Researcher: The target is the C-terminal domain-containing protein from Hyphomicrobiales that is annotated as Activator of Hsp90 ATPase homologue 1/2-like, possibly just one domain of it.

Target sequence: MSKPDYVYVTYIEATAEKLWHALTSGDFTERYWFGYRATSDWKVGSPFRLVKDGRSAVEGEVLTVEPPNRLAYSWDVVKDGAAREQTSRVTFDIEPRGRVVKLTVTHDNLGPKTLRDISGGWPMVIASLKSFLETGRELPADLPASGAREASHA

Starting 63-residue minibinder: MTEEEKKRLEKTLEFVAFVYKISKEEALEIYEEEKKKAGKKLDALIYFVLNADKVIRERRKQQ

In silico complex, binder last:
């Protein structure tokens, strides 16, 4: 197995079950993921889509479903008129650690544009997820100008 | 309730019932109680999911 291209680790004061639901419910992702709904039947082999305003930004296939500890799906950025990069893979590992849960996001097989985009995007989305689970409030969509916001929109 | 709202409710009840090893009927009872605490928020299902473990834990202590 090759070394993953991107790894992000954080700790969230939540149960593994709540975190699993937040990753797999479009109602939750629409809040903390800045309007994007994660949509899938969450069965191995089922389509995965990340949808905002009726348009898919990312499409893929569910690869692993082991609730509440491991979720994985493939990641193809949808673009008109541009060459597609290779299919990448996202893995969420969820490990209870006493009063918190450790979340590890691994994103591998990335092309250079997708790596740039998700390197800014994952920290912001996961910070918003942590805020939402701990306080009931996601991060504001109009965060101060930062590389993370610009990278997620590039 | 719209059809979309019914689908959201059904999926949420199935999730809670599965995760916490309770019936969908008990999950619905808890939802109806917690919905009252959420007030007029459009996110009653989200509030329910965020608090379900605490409510179920409390119910089990009282058995």
């Amino acid at each position: 197995m090759s070394k993953p291209d991107y790894v992000y680790v954080t700790y969230i004061e939540a149960t593994a079950e709540k975190l699993w639901h937040a990753l797999t419910s479009g109602d939750f992702t629409e809040r903390y993921w800045f309007g994007y709904r994660a949509t899938s039947d969450w069965k191995v082999g089922s389509p995965f889509r990340l949808v905002k305003d009726g348009r898919s930004a990312v499409e893929g296939e569910v690869l692993t479903v082991e609730p509440p500890n491991r979720l994985a799906y493939s990641w193809d950025v949808v673009k008109d008129g541009a060459a597609r990069e290779q299919t990448s893979r996202v893995t969420f590992d969820i490990e209870p650690r006493g009063r918190v849960v450790k979340l590890t996001v691994t994103h591998d097989n990335l092309g250079p544009k997708t790596l740039r985009d998700i390197s800014g995007g994952w920290p912001m989305v996961i910070a918003s997820l942590k805020s939402f689970l701990e306080t009931g409030r996601e991060l504001p969509a109009d965060l101060p100008a930062s590389g993370a916001r610009e990278a997620s929109h590039a | 309730m719209t059809e979309e709202e019914k689908k959201r409710l059904e999926k949420t009840l199935e999730f809670v019932a599965f995760v916490y090893k309770i019936s969908k009927e008990e999950a619905l009872e808890i939802y109806e109680e917690e919905k009252k605490k959420a007030g007029k928020k459009l996110d009653a299902l989200i509030y329910f999911v965020l608090n379900a473990d605490k409510v179920i834990r409390e119910r089990r202590k009282q058995q």

What is the site like?

Modeller: It spans the target's helical residues E17, K18, W20, H21, D27, F28, R31, F132 and L133, and its loop residues A14, T15, P67, P68 and G136. All structures and binding outcomes here are computed, with no experiment behind them.

Researcher: The starting binder is the current lead. It has no dependable pose, so we can't say what its residues touch. Is predicted binding gained or reduced with R8Q and F15Y in helix 1, plus I46L and D53R in helix 3?

Modeller: Reduced. This design has no reliable placement either, so contacts offer no explanation.

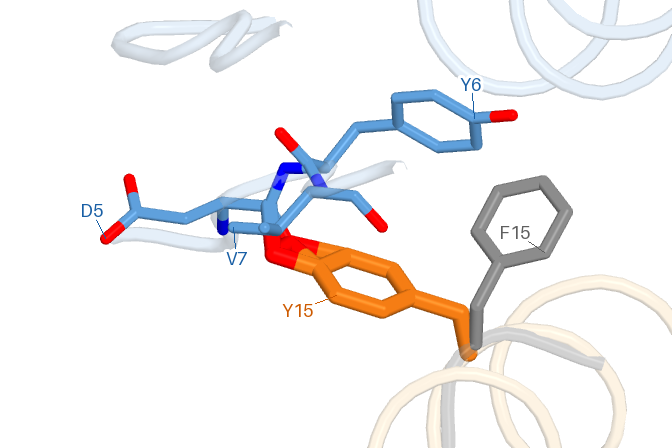
Binder change F15Y near target D5, Y6 and V7, with the old binder laid onto the new pose; old side chains are gray, new ones orange and target residues blue. Throughout, dashed lines are the polar contacts of just the one model drawn; some don't hold up in repeat predictions, and the text doesn't count them.

Researcher: Should R8Y, D53Q and the loop change D43W be considered a downgrade from the current lead?

Modeller: Yes, a predicted downgrade. Two aromatics replace charged residues, but no settled pose emerges.

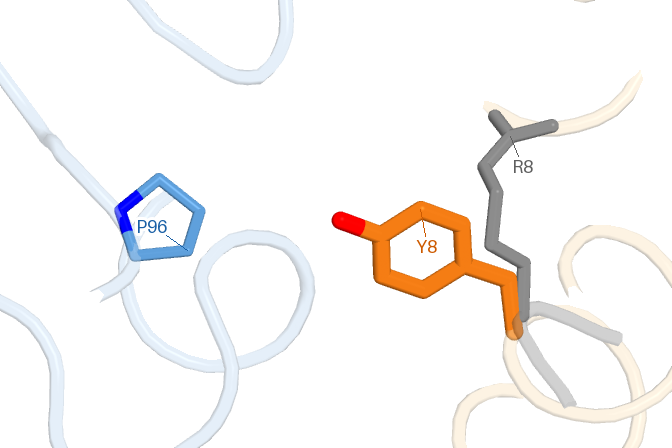
R8Y near target P96, with the old binder laid onto the new pose.

Researcher: Would a design with R8H, F15W, D43E and, in helix 3, L50M outcompete the current lead?

Modeller: No, it is expected to lose. Its position on the target remains uncertain.

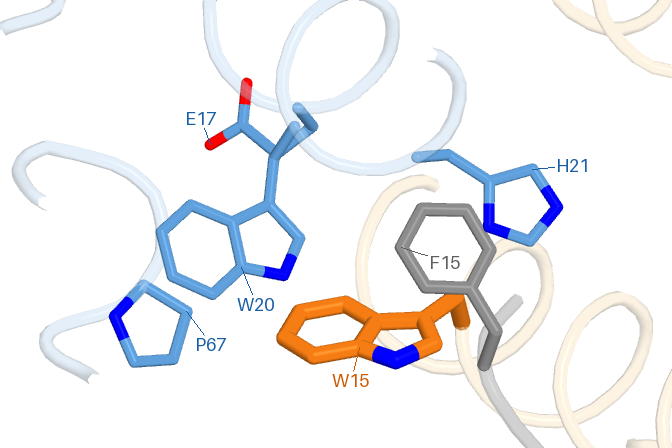
F15W with target E17, W20, H21 and P67.

Researcher: Is it fair to say that F15N, D43I and L50T together outperform the current lead?

Modeller: No, they underperform in the prediction. Two hydrophobic helix residues turn polar and the loop loses a charge, with no trustworthy interface to interpret.

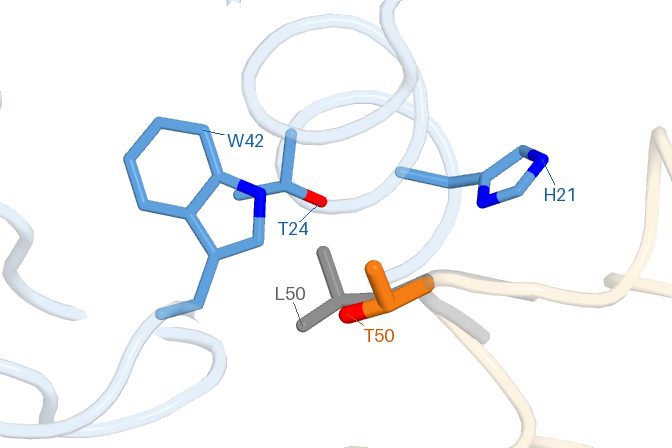
L50T near target H21, T24 and W42, with the old binder laid onto the new pose.

Researcher: If R8K, I46A and the helix 1 change Y20F were the only differences, would binding remain the same?

Modeller: No, modelled binding decreases. The pose is still unresolved, so I can't single out a cause.

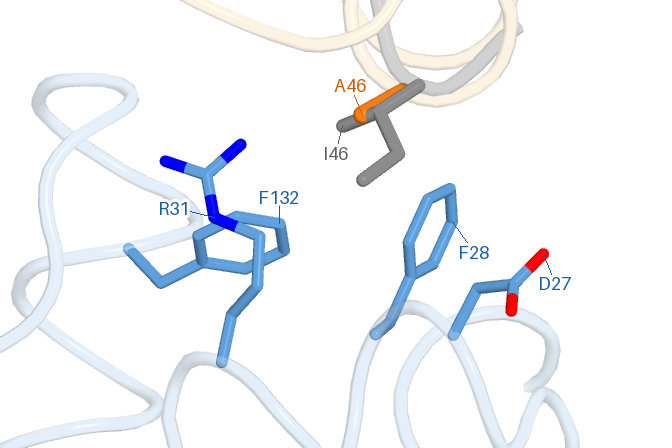
I46A with target D27, F28, R31 and F132.

Researcher: Do F15R and L50D improve complementarity with the target?

Modeller: No, predicted binding worsens. Both put charges in place of hydrophobic side chains, though no dependable pose shows whether that is why.

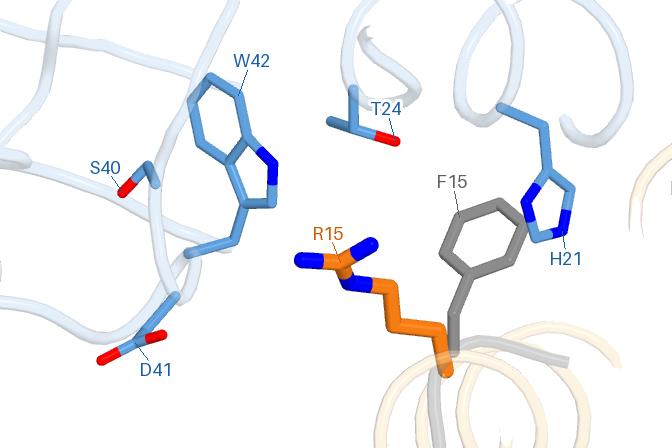
F15R near target H21, T24, S40, D41 and W42, with the old binder laid onto the new pose.

Researcher: Is binding gained or reduced with D43R in the loop and I46L, V49I and D53E in helix 3?

Modeller: Reduced, by the prediction. A charge reversal and three conservative changes leave the binder without a clear placement.

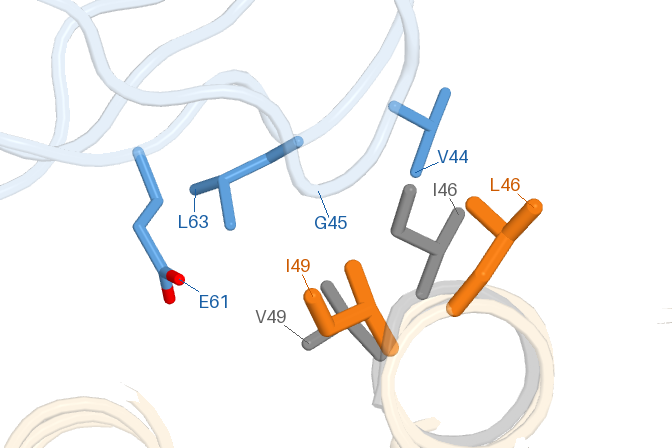
I46L and V49I near target V44, G45, E61 and L63, with the old binder laid onto the new pose.

Researcher: Is the design with F15V, I46L and L50M a downgrade?

Modeller: Yes, a computed downgrade. Exchanging these hydrophobic residues for others yields no firm pose, and the starting binder remains the current lead.

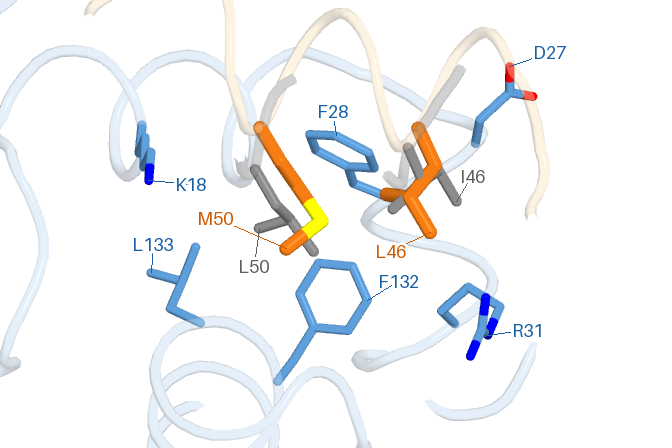
I46L and L50M with target K18, D27, F28, R31, F132 and L133.

Researcher: Would F18E and V19I in helix 1, with I46V and R57E in helix 3, outcompete it?

Modeller: Yes, plausibly: predicted binding improves and a confident pose appears. Binder I19 rests against target E17, and binder V46 against target D27, F28 and F132. Neither new glutamate makes a steady contact. The longer side chain at binder position 19 may help seat helix 1, but no change is tested alone. All four carry forward in the current lead.

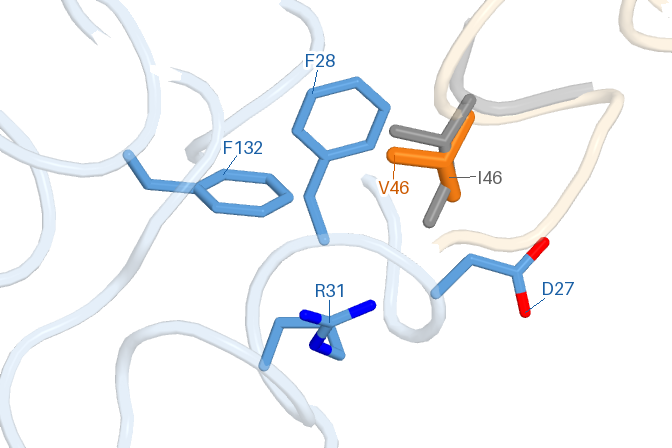
I46V with target D27, F28, R31 and F132.

Researcher: Binder R8 now forms a salt bridge with target D27, and binder D53 another with target K18. Binder Y20 grazes target T15, and the binder's loop residue L42 leans on target F132. Does a design with R8P, Y20F, L42A and D53N outperform the current lead?

Modeller: No, it is predicted to underperform badly, and the pose is lost. Neither salt bridge can survive without its binder charge, and proline may also disturb helix 1. Any of these could contribute.

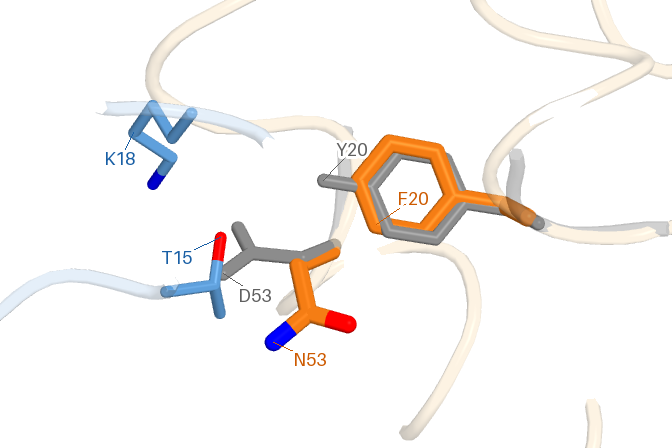
D53N and Y20F near target T15 and K18, with the variant laid onto the earlier design's pose.

Researcher: Binder F15 lies against target H21, and binder Y20 brushes target T15. Binder L50 contacts target F28 and L133 and has a backbone hydrogen bond with target K18. With F15V, Y20W and L50Y, would binding remain the same?

Modeller: No, computed binding drops sharply, leaving no reliable pose. Tyrosine may be too bulky and polar for the leucine's hydrophobic spot, although the other two changes could matter as much.

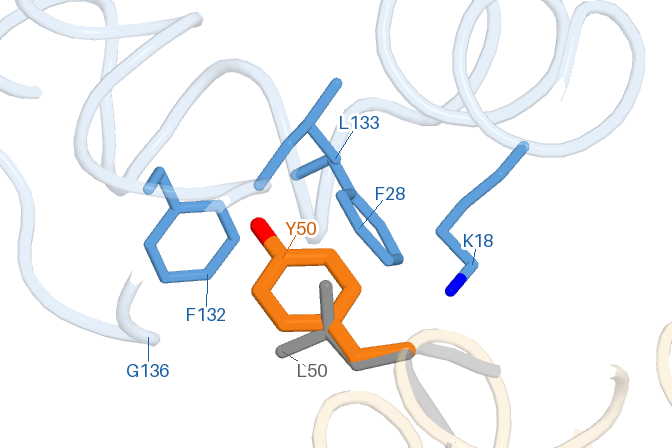
L50Y near target K18, F28, F132, L133 and G136, with the variant laid onto the earlier design's pose.

Researcher: Do F15Q, V46I and A52L improve complementarity? Binder F15 meets target H21, binder V46 meets target D27, F28 and F132, and binder A52 in helix 3 has no steady partner.

Modeller: Yes, predicted binding improves greatly, and this becomes the current lead. Binder Q15 keeps target H21, the restored binder I46 sits on target F28 and F132, and binder L52 makes no lasting contact. Binder I19 additionally reaches target W20, P67 and P68. Meanwhile, binder K41 loses a backbone hydrogen bond with target R31, and binder L42 leaves target F132. I infer that the binder settles differently, burying I19 better, but the three changes share the credit.

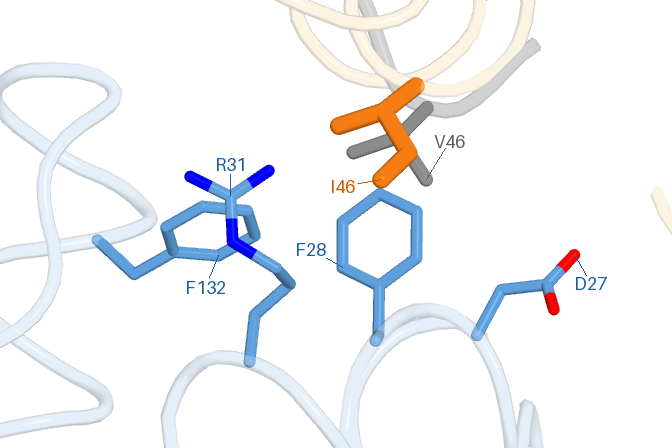
V46I with target D27, F28, R31 and F132.

Researcher: Is binding gained or reduced with R8M, V16I, I19K and V49R? Binder R8 pairs with target D27, and binder V16 skims target H21. Binder I19 nestles among target E17, W20, P67 and P68, while binder V49 contacts target H21 and F28.

Modeller: Greatly reduced in the prediction, with no dependable pose. A salt bridge is removed and two well-packed hydrophobic residues become long and charged. Burying charges against those rings is probably costly.

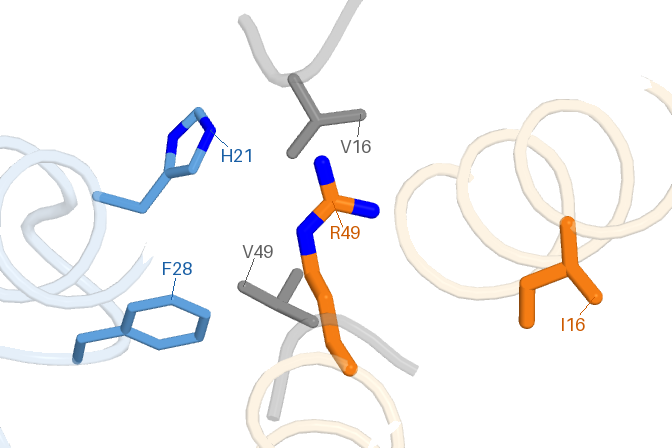
V49R and V16I with target H21 and F28.

Researcher: Binder Q15 touches target H21. Binder D53 lies against target T15, hydrogen bonds to it, and forms a salt bridge with target K18. Should Q15E with D53G be considered a downgrade?

Modeller: Yes, a large predicted downgrade, and the placement becomes uncertain. Glycine has no side chain for those interactions and tends to weaken helices. That is a likely cause, though the new charge at binder position 15 may add to it.

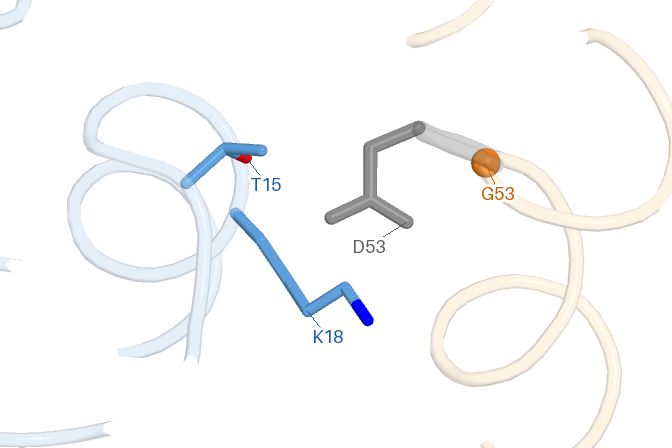
D53G with target T15 and K18.

Researcher: Binder L42 only grazes target R31 and G136, and binder N51 in helix 3 has no steady contact. Would L42S with N51Q outcompete the current lead?

Modeller: Yes, it is expected to, and both changes carry forward. Neither new residue holds on to the target. However, binder Y20 and D53 now both press against target K18, and D53 adds a hydrogen bond to the backbone of target T15. The benefit seems indirect: serine may suit an exposed loop, and glutamine favors helices more than asparagine does.

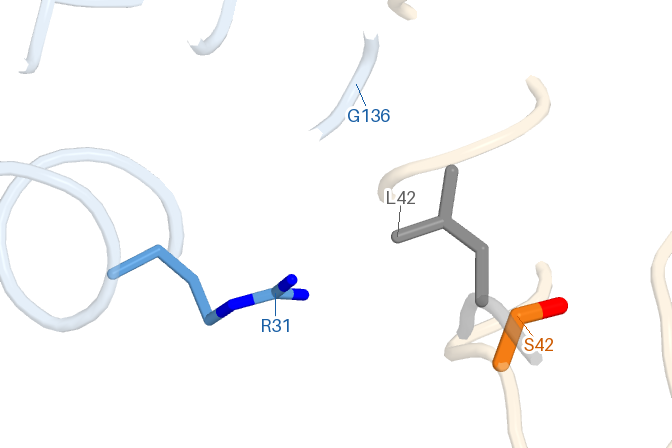
L42S with target R31 and G136.

Researcher: Binder R8 lies along target D27 and forms a salt bridge with it, and binder Q15 rests on target H21. Does R8K with Q15V outperform the current lead?

Modeller: No, modelled binding is far weaker and no firm pose remains. Lysine keeps the charge but lacks arginine's flat, multiply hydrogen-bonding tip, while valine is shorter than glutamine and less suited to a helix. Either could be responsible.

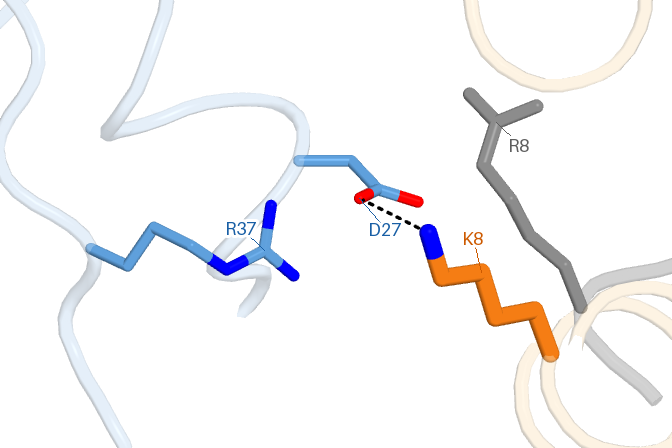
R8K with target D27 and R37.

Researcher: Binder I19 contacts target E17, W20, P67 and P68, and binder V49 contacts target H21 and F28. If I19L and V49L were the only differences, would binding remain the same?

Modeller: No, predicted binding falls steeply, although a pose survives. Binder L19 touches target E17, W20 and H21 but misses both prolines. Binder L49 keeps the valine's partners, and binder L50 gains target F132. Binder R8 loses its close packing with target D27, as does binder Y20 with target K18. Shape seems to matter beyond hydrophobicity: leucine branches farther out than isoleucine, and the larger residue at binder position 49 may also shift the fit.

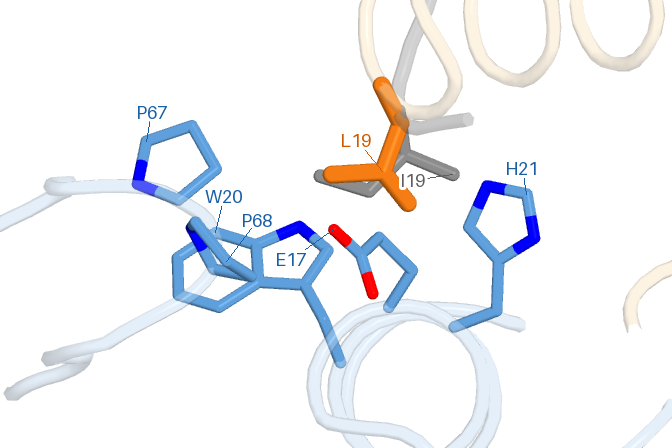
I19L with target E17, W20, H21, P67 and P68.

Researcher: Binder K24 in helix 2 and K41 in the loop have no steady target partners. Do K24F and K41E improve complementarity?

Modeller: No, computed binding is about unchanged, so the current lead stays. Neither new residue engages the target, which probably explains the tolerance. The contact with target H21 passes from binder Q15 to binder V16.

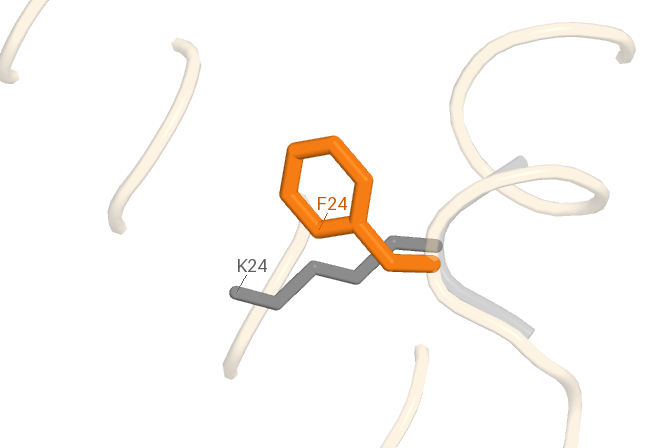
K24F, with no target residue close enough to be drawn.

Researcher: Is binding gained or reduced with I19N, V49L, D53N and E57K? Binder I19 sits on target E17, W20 and the two prolines, binder V49 on target H21 and F28, and binder D53 on target T15 and K18. Binder E57 has no steady contact.

Modeller: Heavily reduced, as predicted binding goes, with no reliable pose. Asparagine is polar where isoleucine met nonpolar rings, and it cannot replace aspartate in a salt bridge. Both are plausible causes, but their effects can't be separated from the other changes.

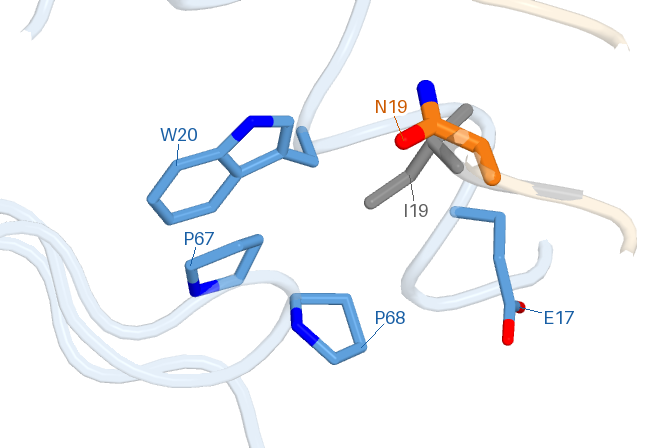
I19N near target E17, W20, P67 and P68, with the variant laid onto the earlier design's pose.

Researcher: Which design is best overall?

Modeller: The one carrying F15Q, F18E, V19I, L42S, N51Q, A52L and R57E, with binder position 46 back at isoleucine. It is predicted to bind far better than the start, through a confident interface.

Final sequence: MTEEEKKRLEKTLEQVAEIYKISKEEALEIYEEEKKKAGKKSDALIYFVLQLDKVIEERRKQQ

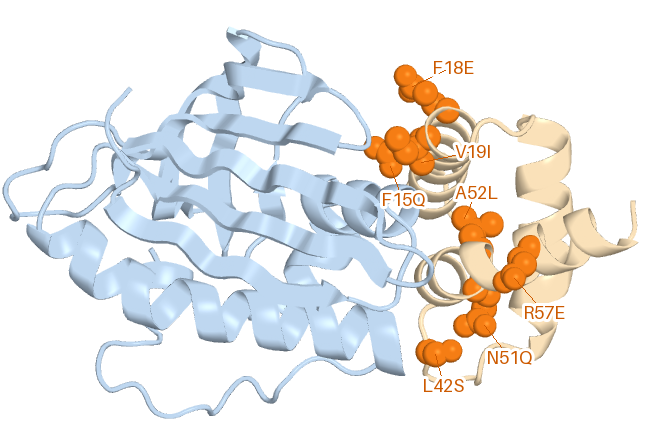
The whole final complex, with the target pale blue, the binder pale orange and side chains that differ from the start as orange spheres.

Researcher: What does this target want from a binder?

Modeller: The predictions favor closely fitted hydrophobic side chains flanked by two salt bridges. In binder helix 1, that means isoleucine at 19 against target E17, W20, P67 and P68, and arginine at 8 for target D27. Binder Q15 rests on target H21, and binder Y20 lies against target E17 and K18, hydrogen bonding to the lysine's backbone.

In helix 3, the predictions favor binder I46, V49 and L50 around target F28, extending to target F132, H21 and L133 respectively. Binder position 53 suits aspartate, which hydrogen bonds to target T15 and pairs with target K18.

They disfavor designs that remove either salt bridge, put polar or charged residues at binder positions 19, 49 or 50, or use leucine at both 19 and 49. Binder positions 24 and 41 appear tolerant, and changes outside the contacts may still help. Since every design combines changes, each single-position preference remains an inference.